User: An arginine on a loop between helical residues marks this site on a STAS domain-containing protein from Thiomicrospira. The binder is an antibody Fv.

Target: MSISSHVENKTLHLQVIGALTVDIFKEFESAYVQKQLDHIIIDLLQCKHIDSGGLGMLLQMRDRMGQDASNITIKNMSQEIQKTFEVVRFKQLFNMA

Starting design: VH: DVQLQESGPSLVKPSQTLSLTCSVTGDSISSGFWSWIRKFPGNRLEYMGFVYPTGGAKYNPSLKSRISITRDTSKNQYYLDLNSVTTEDTATYYCANDVNHYWGQGTLVTVSA VL: DIVLTQSPATLSVTPGNSVSLSCRASQSVDNLLHWYQQKSHESPRLLIKYATELQSGIPSRFSGSGSGTDFTLSINSVETEDFGMYFCQQTDASPDTFGGGTKLEIK

Co-folded model of the target and the binder:
């Protein structure tokens, strides 16, 4: 599985395993679309790679959650992914833990 | 080489909406982060906000109720709308690509009755 | 908002001498601090990004140092073309903020 997820107390806990790219788009969207969620936690501990499609999927999630930033937390980024996120302003668009 | 050019009115009356266009050449706006920044008389710079690759935006909270930044990728343009302007909105307005590596020439907008 | 305090407000220098310009942040901005030059009737020009990285095409007499809250722009052997306004910008926290500027002028 490229994605492991569960919902607890209106919080989606979503783990990406391997690569965050358009290849997992359907699984990624189905994890959160049409659910009543207050918060999404994206765990990148086992995420080895993210490309421009993956960045777009995260931005689309932000757009669909309809709020200024604080309801999506991204954690356990590798140093490479963290640097990528800084360059594309994700520190201002997502809560980084 | 990326080039940005602001266009729009130089004079706006109080309570109206200030609308500006940024025309971009040399790169596609669909893949980047594109900002509006203004410089007040007295050299104070204020970051207004940006639009990002999906067409979503992030705004300076001080402007959130009045500002909209949108884009048209088919024209390679992005836009500033600032509602309910007052004389305090008189400034030189710049469009810029992120992280503000390329800036437009700037356009002075005066808000006056 | 993160306040960036630039000092001095004005710095008078004889060409050939070296100068340092200060930017202090009200809280840590890590290395997400950038330096711009703006001459009269021109748009800002990026000099240094991420506190220390010299932008392509900028003379090597410009350098940046610091991290966290204290940042310095240094100009070795100031040239007449260097006179103008200098601004710092942080991109760590929303909204981005700019310093009030340092005017570099001929002594």
């Amino acid at each position: 599985m490229s994605i492991s997820s569960h919902v607890e107390n209106k919080t989606l806990h979503l783990q990406v395993i391997g690569a965050l790219t358009v290849d997992i788009f359907k699984e990624f969207e189905s994890a959160y679309v049409q659910k009543q969620l207050d918060h999404i936690i994206i765990d990148l501990l086992q995420c080895k790679h993210i490309d421009s499609g993956g960045l777009g999927m995260l931005l689309q999630m932000r757009d669909r959650m309809g709020q200024d930033a604080s309801n999506i937390t991204i954690k356990n980024m590798s140093q490479e992914i963290q640097k990528t996120f800084e360059v594309v302003r994700f520190k201002q668009l997502f809560n980084m833990a | 080489d990326v080039q940005l050019q602001e266009s729009g009115p130089s004079l706006v009356k109080p309570s109206q909406t200030l609308s500006l266009t940024c025309s971009v050449t040399g790169d596609s706006i669909s893949s980047g982060f594109w900002s509006w920044i203004r410089k007040f008389p007295g050299n104070r710079l204020e970051y207004m906000g940006f639009v990002y690759p999906t067409g979503g935006a992030k705004y300076n909270p001080s402007l959130k109720s009045r500002i909209s930044i949108t884009r048209d990728t088919s024209k390679n343009q992005y836009y500033l709308d600032l509602n309910s302007v007052t004389t305090e909105d008189t400034a030189t307005y710049y469009c810029a690509n992120d992280v503000n590596h390329y800036w437009g020439q700037g356009t002075l907008v005066t808000v006056s009755a | 908002d993160i306040v960036l305090t630039q000092s001095p407000a004005t710095l008078s220098v004889t060409p050939g001498n070296s100068v340092s310009l200060s930017c202090r942040a009200s809280q840590s901005v890590d290395n997400l601090l950038h330096w711009y030059q703006q001459k009269s009737h021109e748009s800002p020009r990026l000099l240094i990004k991420y506190a220390t990285e010299l932008q392509s095409g900028i003379p090597s007499r410009f350098s940046g140092s610091g991290s966290g809250t204290d940042f310095t722009l240094s100009i070795n052997s100031v040239e007449t073309e260097d006179f103008g306004m200098y601004f710092c910008q942080q991109t760590d926290a929303s909204p981005d903020t700019f310093g009030g500027g340092t005017k570099l002028e001929i002594k």

How does it sit on the site?

Advisor: That arginine, R89, pairs with VH D98 and VL D96. VH CDR2 covers L59, R62, D63 and L93, while VL meets E86, K91 and Q92. Binder residues carry VH or VL, numbered sequentially along each chain; the rest are the target's. Every structure and outcome here is a computer prediction, not a measurement. Each step builds on the best design so far, the incumbent.

User: What happens with VH F50V and VH Y52W?

Advisor: The design ranks worse. Valine loses the phenylalanine's contact with R89 and L93. Tryptophan keeps L93, but gives up L59 and the tyrosine's hydrogen bonds to R62 and D63. Either loss could be responsible.

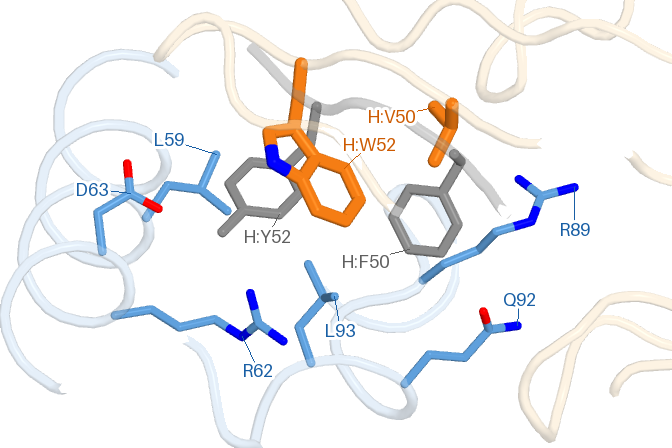
VH Y52W and VH F50V near L59, R62, D63, R89 and L93, with old side chains gray, new ones orange and target residues blue. The close-ups each come from a single predicted structure, whose polar contacts are dashed; some don't hold up in repeat predictions, and the text doesn't count them.

User: And VH Y52F alone?

Advisor: It ranks far worse, with no reliable placement on the target. Only the hydroxyl is removed, which suggests that the tyrosine's bonds to R62 and D63 matter.

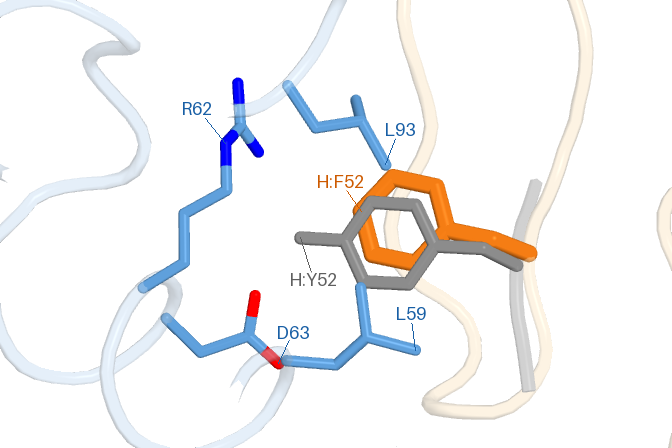
VH Y52F with L59, R62, D63 and L93.

User: What about VH Y52T with VH G56Y?

Advisor: This pair ranks worse. The new tyrosine lies against R62 and Q67, where glycine only grazed D63. The threonine merely brushes L93, probably too short to bridge the leucines and charged residues.

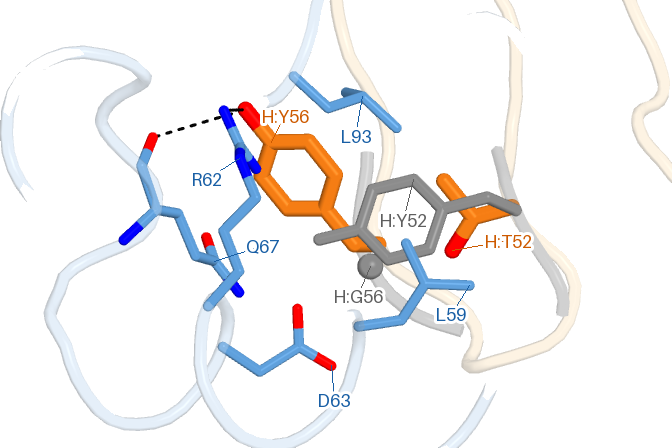
VH Y52T and VH G56Y with L59, R62, D63, Q67 and L93.

User: How do VH F33P and VH N100L fare?

Advisor: Far worse than the incumbent. Proline in CDR1 retains contact with V88 and R89, and leucine in CDR3 only skims R89. However, VH Y52 loses its bonds to R62 and D63 and meets V88 and F90, so the damage may be indirect.

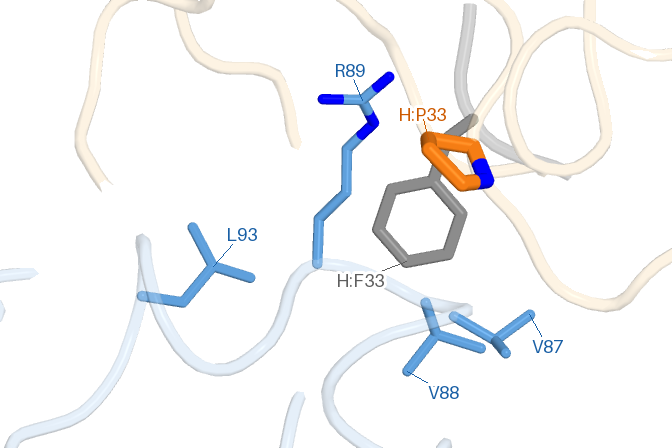
VH F33P with V87, V88, R89 and L93.

User: What does VL Y50D do?

Advisor: It ranks worse. This CDR2 tyrosine lightly touches V87, whereas aspartate makes no lasting contact. A short, charged side chain is plausibly a poor neighbor for valine.

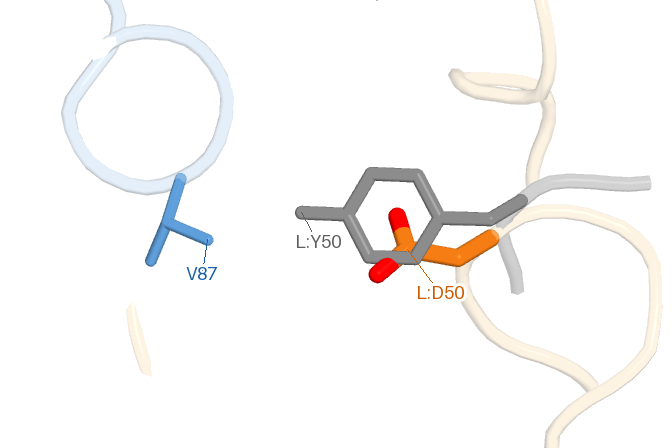
VL Y50D with V87.

User: And VH T54N?

Advisor: The ranking is far worse, and the model finds no convincing pose. Threonine rests against L59 and hydrogen-bonds to D63. Asparagine is also polar, but may lack the branched shape needed for both jobs.

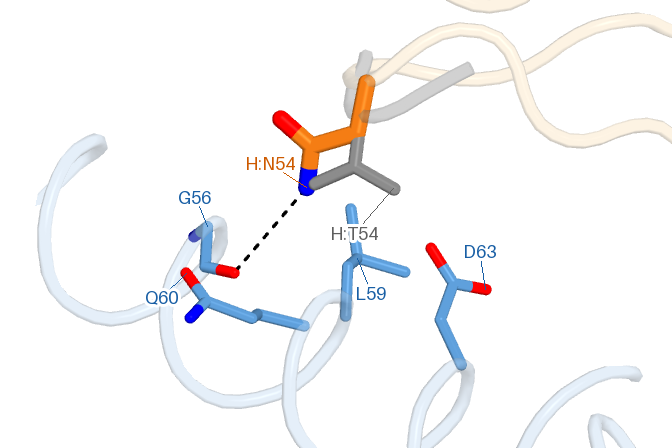
VH T54N with target G56, L59, Q60 and D63.

User: Suppose we combine VH F50Y and VL L32Y?

Advisor: Together they rank worse. The VH tyrosine keeps R89 and L93 and adds a hydrogen bond to Q92. The VL tyrosine, in CDR1, keeps E86 but loses the leucine's contact with K91. That may be the cost, though neither change is isolated.

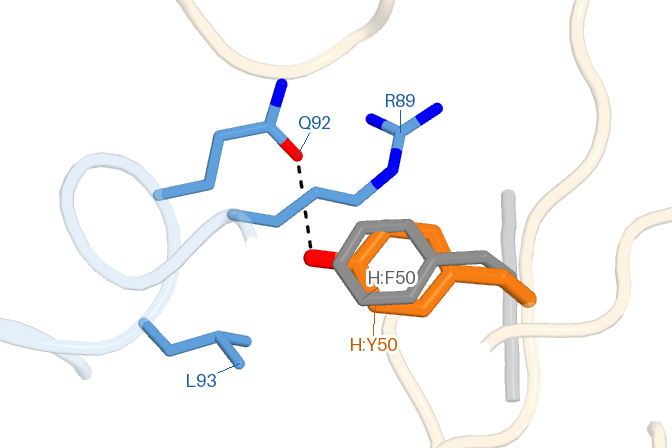
VH F50Y with R89, Q92 and L93.

User: What about VH A57W and VL Y50F?

Advisor: These rank better, and both carry forward. Tryptophan reaches Q67, where alanine only grazed R62. Phenylalanine goes beyond the tyrosine's light touch on V87 to lie against K83, E86 and V87, and VL E53 gains a salt bridge with K83. Either ring could help by covering more surface.

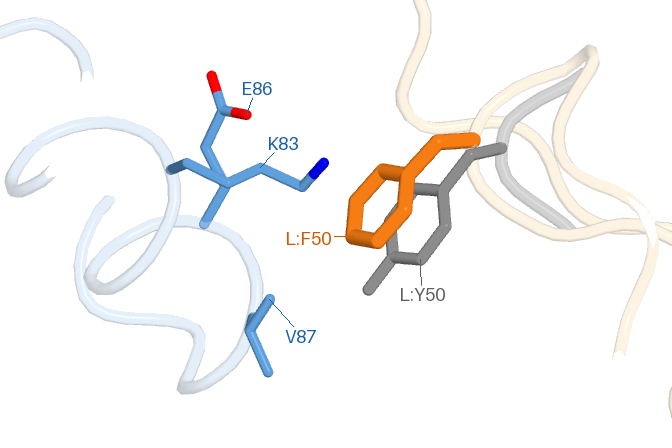
VL Y50F with K83, E86 and V87.

User: How about VH K58R with VL L32F?

Advisor: They rank worse than the new incumbent. Arginine adds a hydrogen bond to the Q92 backbone but, like lysine, puts positive charge near R62. Phenylalanine keeps E86 and adds K91. These gains leave the drop unexplained.

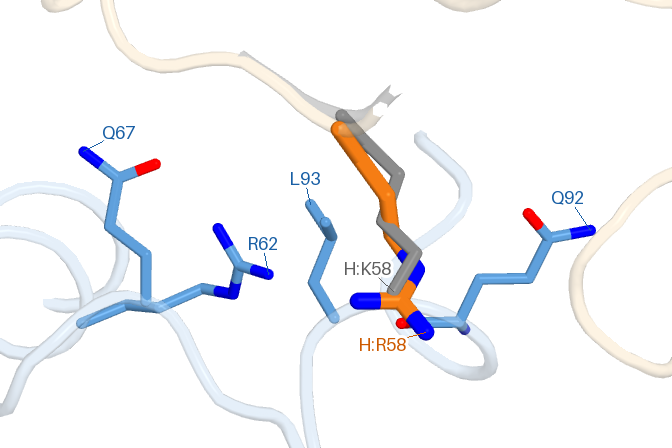
VH K58R with R62, Q67, Q92 and L93.

User: And VH G56H with VL F50T?

Advisor: That design ranks far worse and has no dependable pose. Histidine replaces a glycine lying just beside D63 and Q67, and threonine removes the ring that meets K83, E86 and V87. Crowding or lost packing could be responsible.

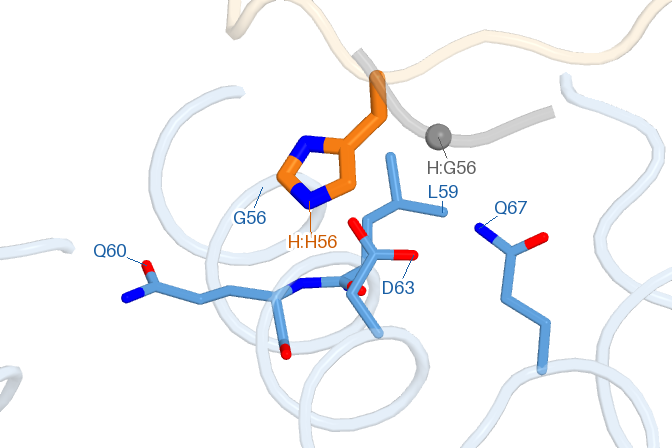
VH G56H with target G56, L59, Q60, D63 and Q67.

User: What does VH D98N do?

Advisor: It ranks about the same, so the incumbent stays. The CDR3 salt bridge with R89 becomes a hydrogen bond. A neutral partner seems sufficient, perhaps because VL D96 already offers a countercharge.

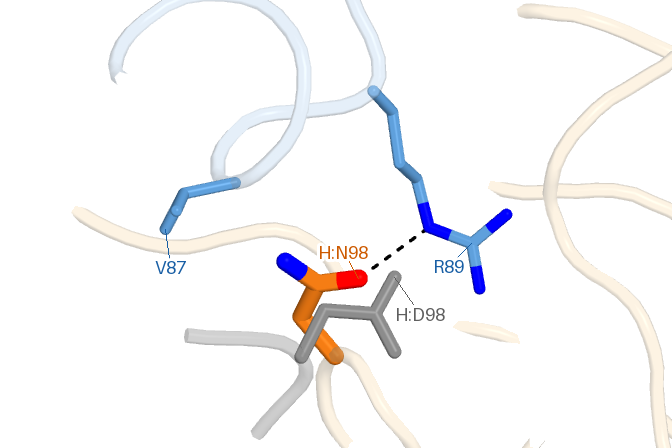
VH D98N with V87 and R89.

User: What about VH Y52Q and VL F50I?

Advisor: The result ranks worse. Glutamine preserves L59 contact and the bonds to R62 and D63, but misses L93. Isoleucine loses the phenylalanine's contacts, and the VL E53 bridge to K83 disappears. Those bonds apparently cannot make up for losing both rings.

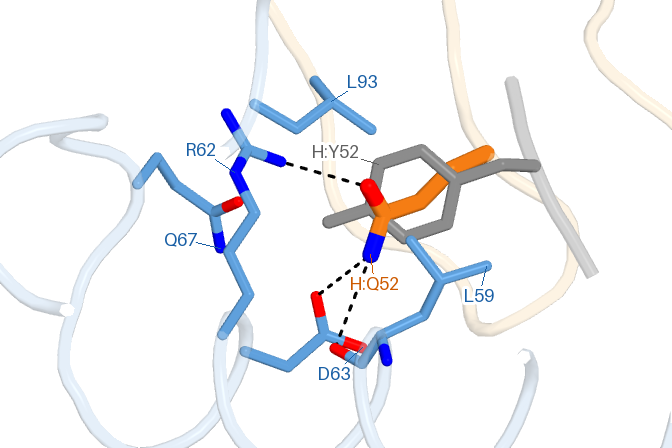
VH Y52Q with L59, R62, D63, Q67 and L93.

User: And VL D30E?

Advisor: The ranking is essentially level, and the change is not kept. Both acids form a salt bridge with K91. The longer glutamate also approaches the negative E86, which may cancel any benefit of its reach.

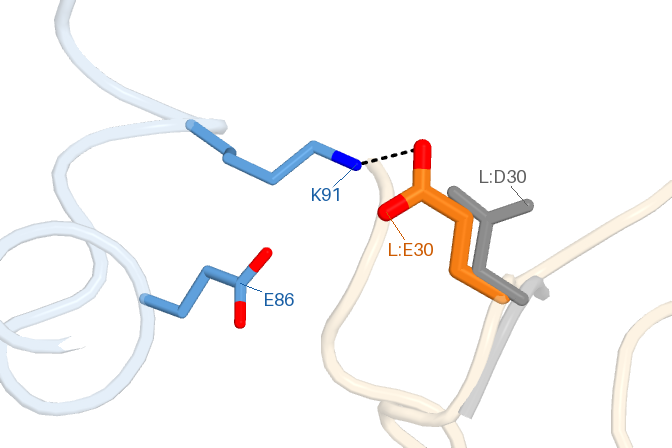
VL D30E with E86 and K91.

User: What happens with VH K58L?

Advisor: It ranks better and becomes the incumbent. Leucine keeps L93, adds Q92 and removes the positive charge beside R62. Less repulsion and a nonpolar fit probably explain the gain, which comes despite losing the VL E53 bridge to K83.

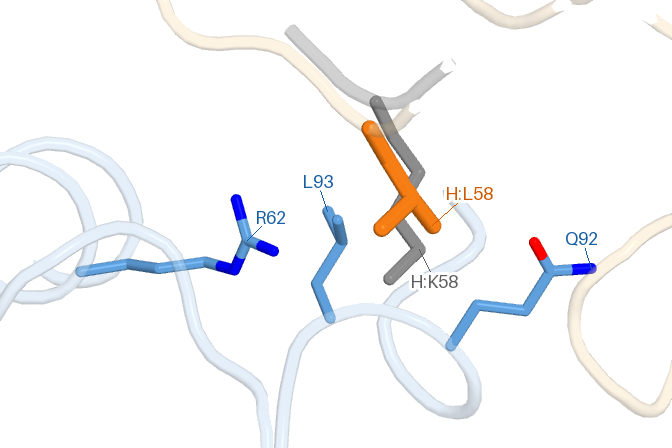
VH K58L with R62, Q92 and L93.

User: How do VH G56T and VH W57T compare?

Advisor: They rank worse. The threonine replacing glycine meets L59 and bonds to D63, but the other loses the tryptophan's Q67 contact and backbone bond to R62. VH Y52 also loses its bonds to R62 and D63, suggesting that the loop sits differently.

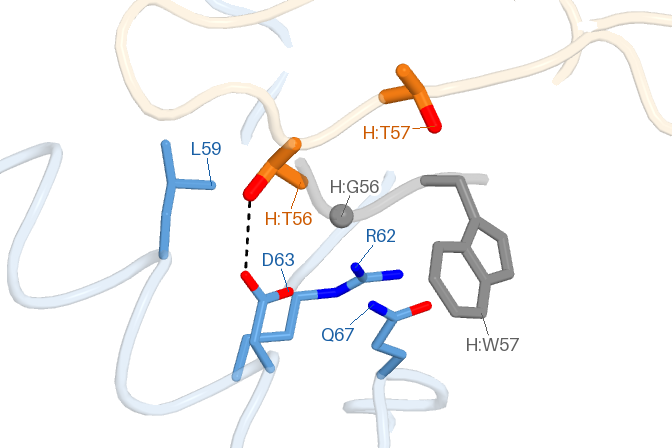
VH G56T and VH W57T with L59, R62, D63 and Q67.

User: And VH D98N with VH H101F?

Advisor: The pair ranks better, and both are kept. Asparagine trades the salt bridge for packing against R89 and hydrogen bonds to it, including through the backbone. Neither histidine nor phenylalanine at VH 101 holds a target contact, but VH V99 gains V87, and VH F33 shifts from R89 toward L59 and F90. VH D98N alone made little difference on an earlier incumbent, so the phenylalanine may help shape CDR3, though it is never tested alone.

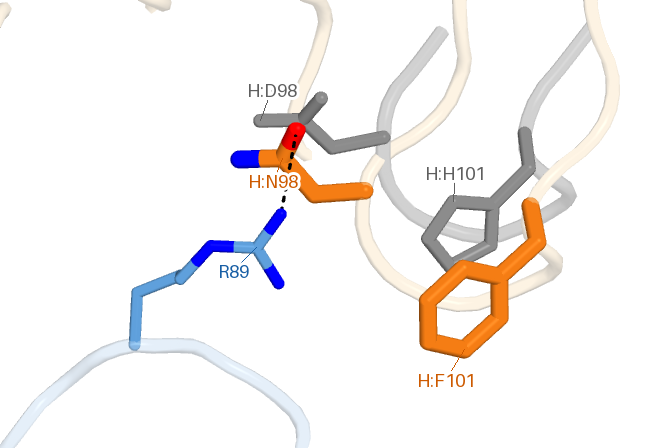
VH D98N and VH H101F with R89.

User: Which design is best overall, and what does this target want?

Advisor: The best carries VH A57W, VH K58L, VH D98N, VH H101F and VL Y50F. It ranks far better than the start, with a confidently predicted interface.

Final design: VH: DVQLQESGPSLVKPSQTLSLTCSVTGDSISSGFWSWIRKFPGNRLEYMGFVYPTGGWLYNPSLKSRISITRDTSKNQYYLDLNSVTTEDTATYYCANNVNFYWGQGTLVTVSA VL: DIVLTQSPATLSVTPGNSVSLSCRASQSVDNLLHWYQQKSHESPRLLIKFATELQSGIPSRFSGSGSGTDFTLSINSVETEDFGMYFCQQTDASPDTFGGGTKLEIK

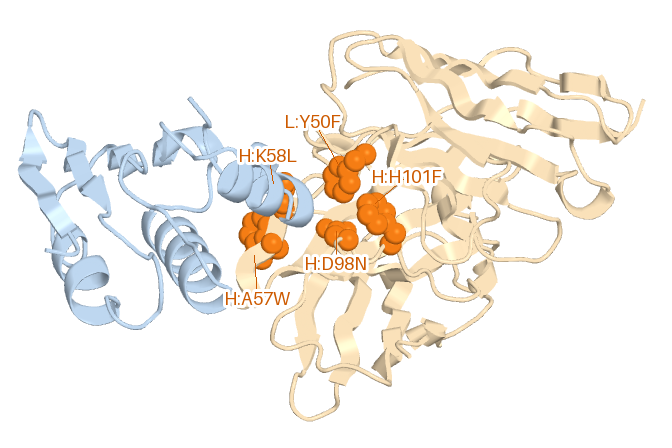
The whole final complex, with the target pale blue, the binder pale orange and side chains that differ from the start as orange spheres.

The predictions favor a VH CDR2 that combines packing with hydrogen bonds: tyrosine at VH 52 spanning L59, L93, R62 and D63, threonine at VH 54 meeting L59 and D63, and leucine at VH 58 against Q92 and L93. The best design also keeps glycine at VH 56 and places rings at VH 33, VH 50, VH 57 and VL 50, though the evidence for these comes mostly from paired changes.

R89 is met by VL D96 and a polar residue at VH 98, which need not be charged. Acids at VL 30 and VL 92 face K91, and VL E53 faces K83.

The predictions disfavor positive charge at VH 58 beside R62, replacing VH Y52 or VH T54 even with similar residues, and aspartate at VL 50 beside V87. Extra contacts alone do not guarantee better predicted binding.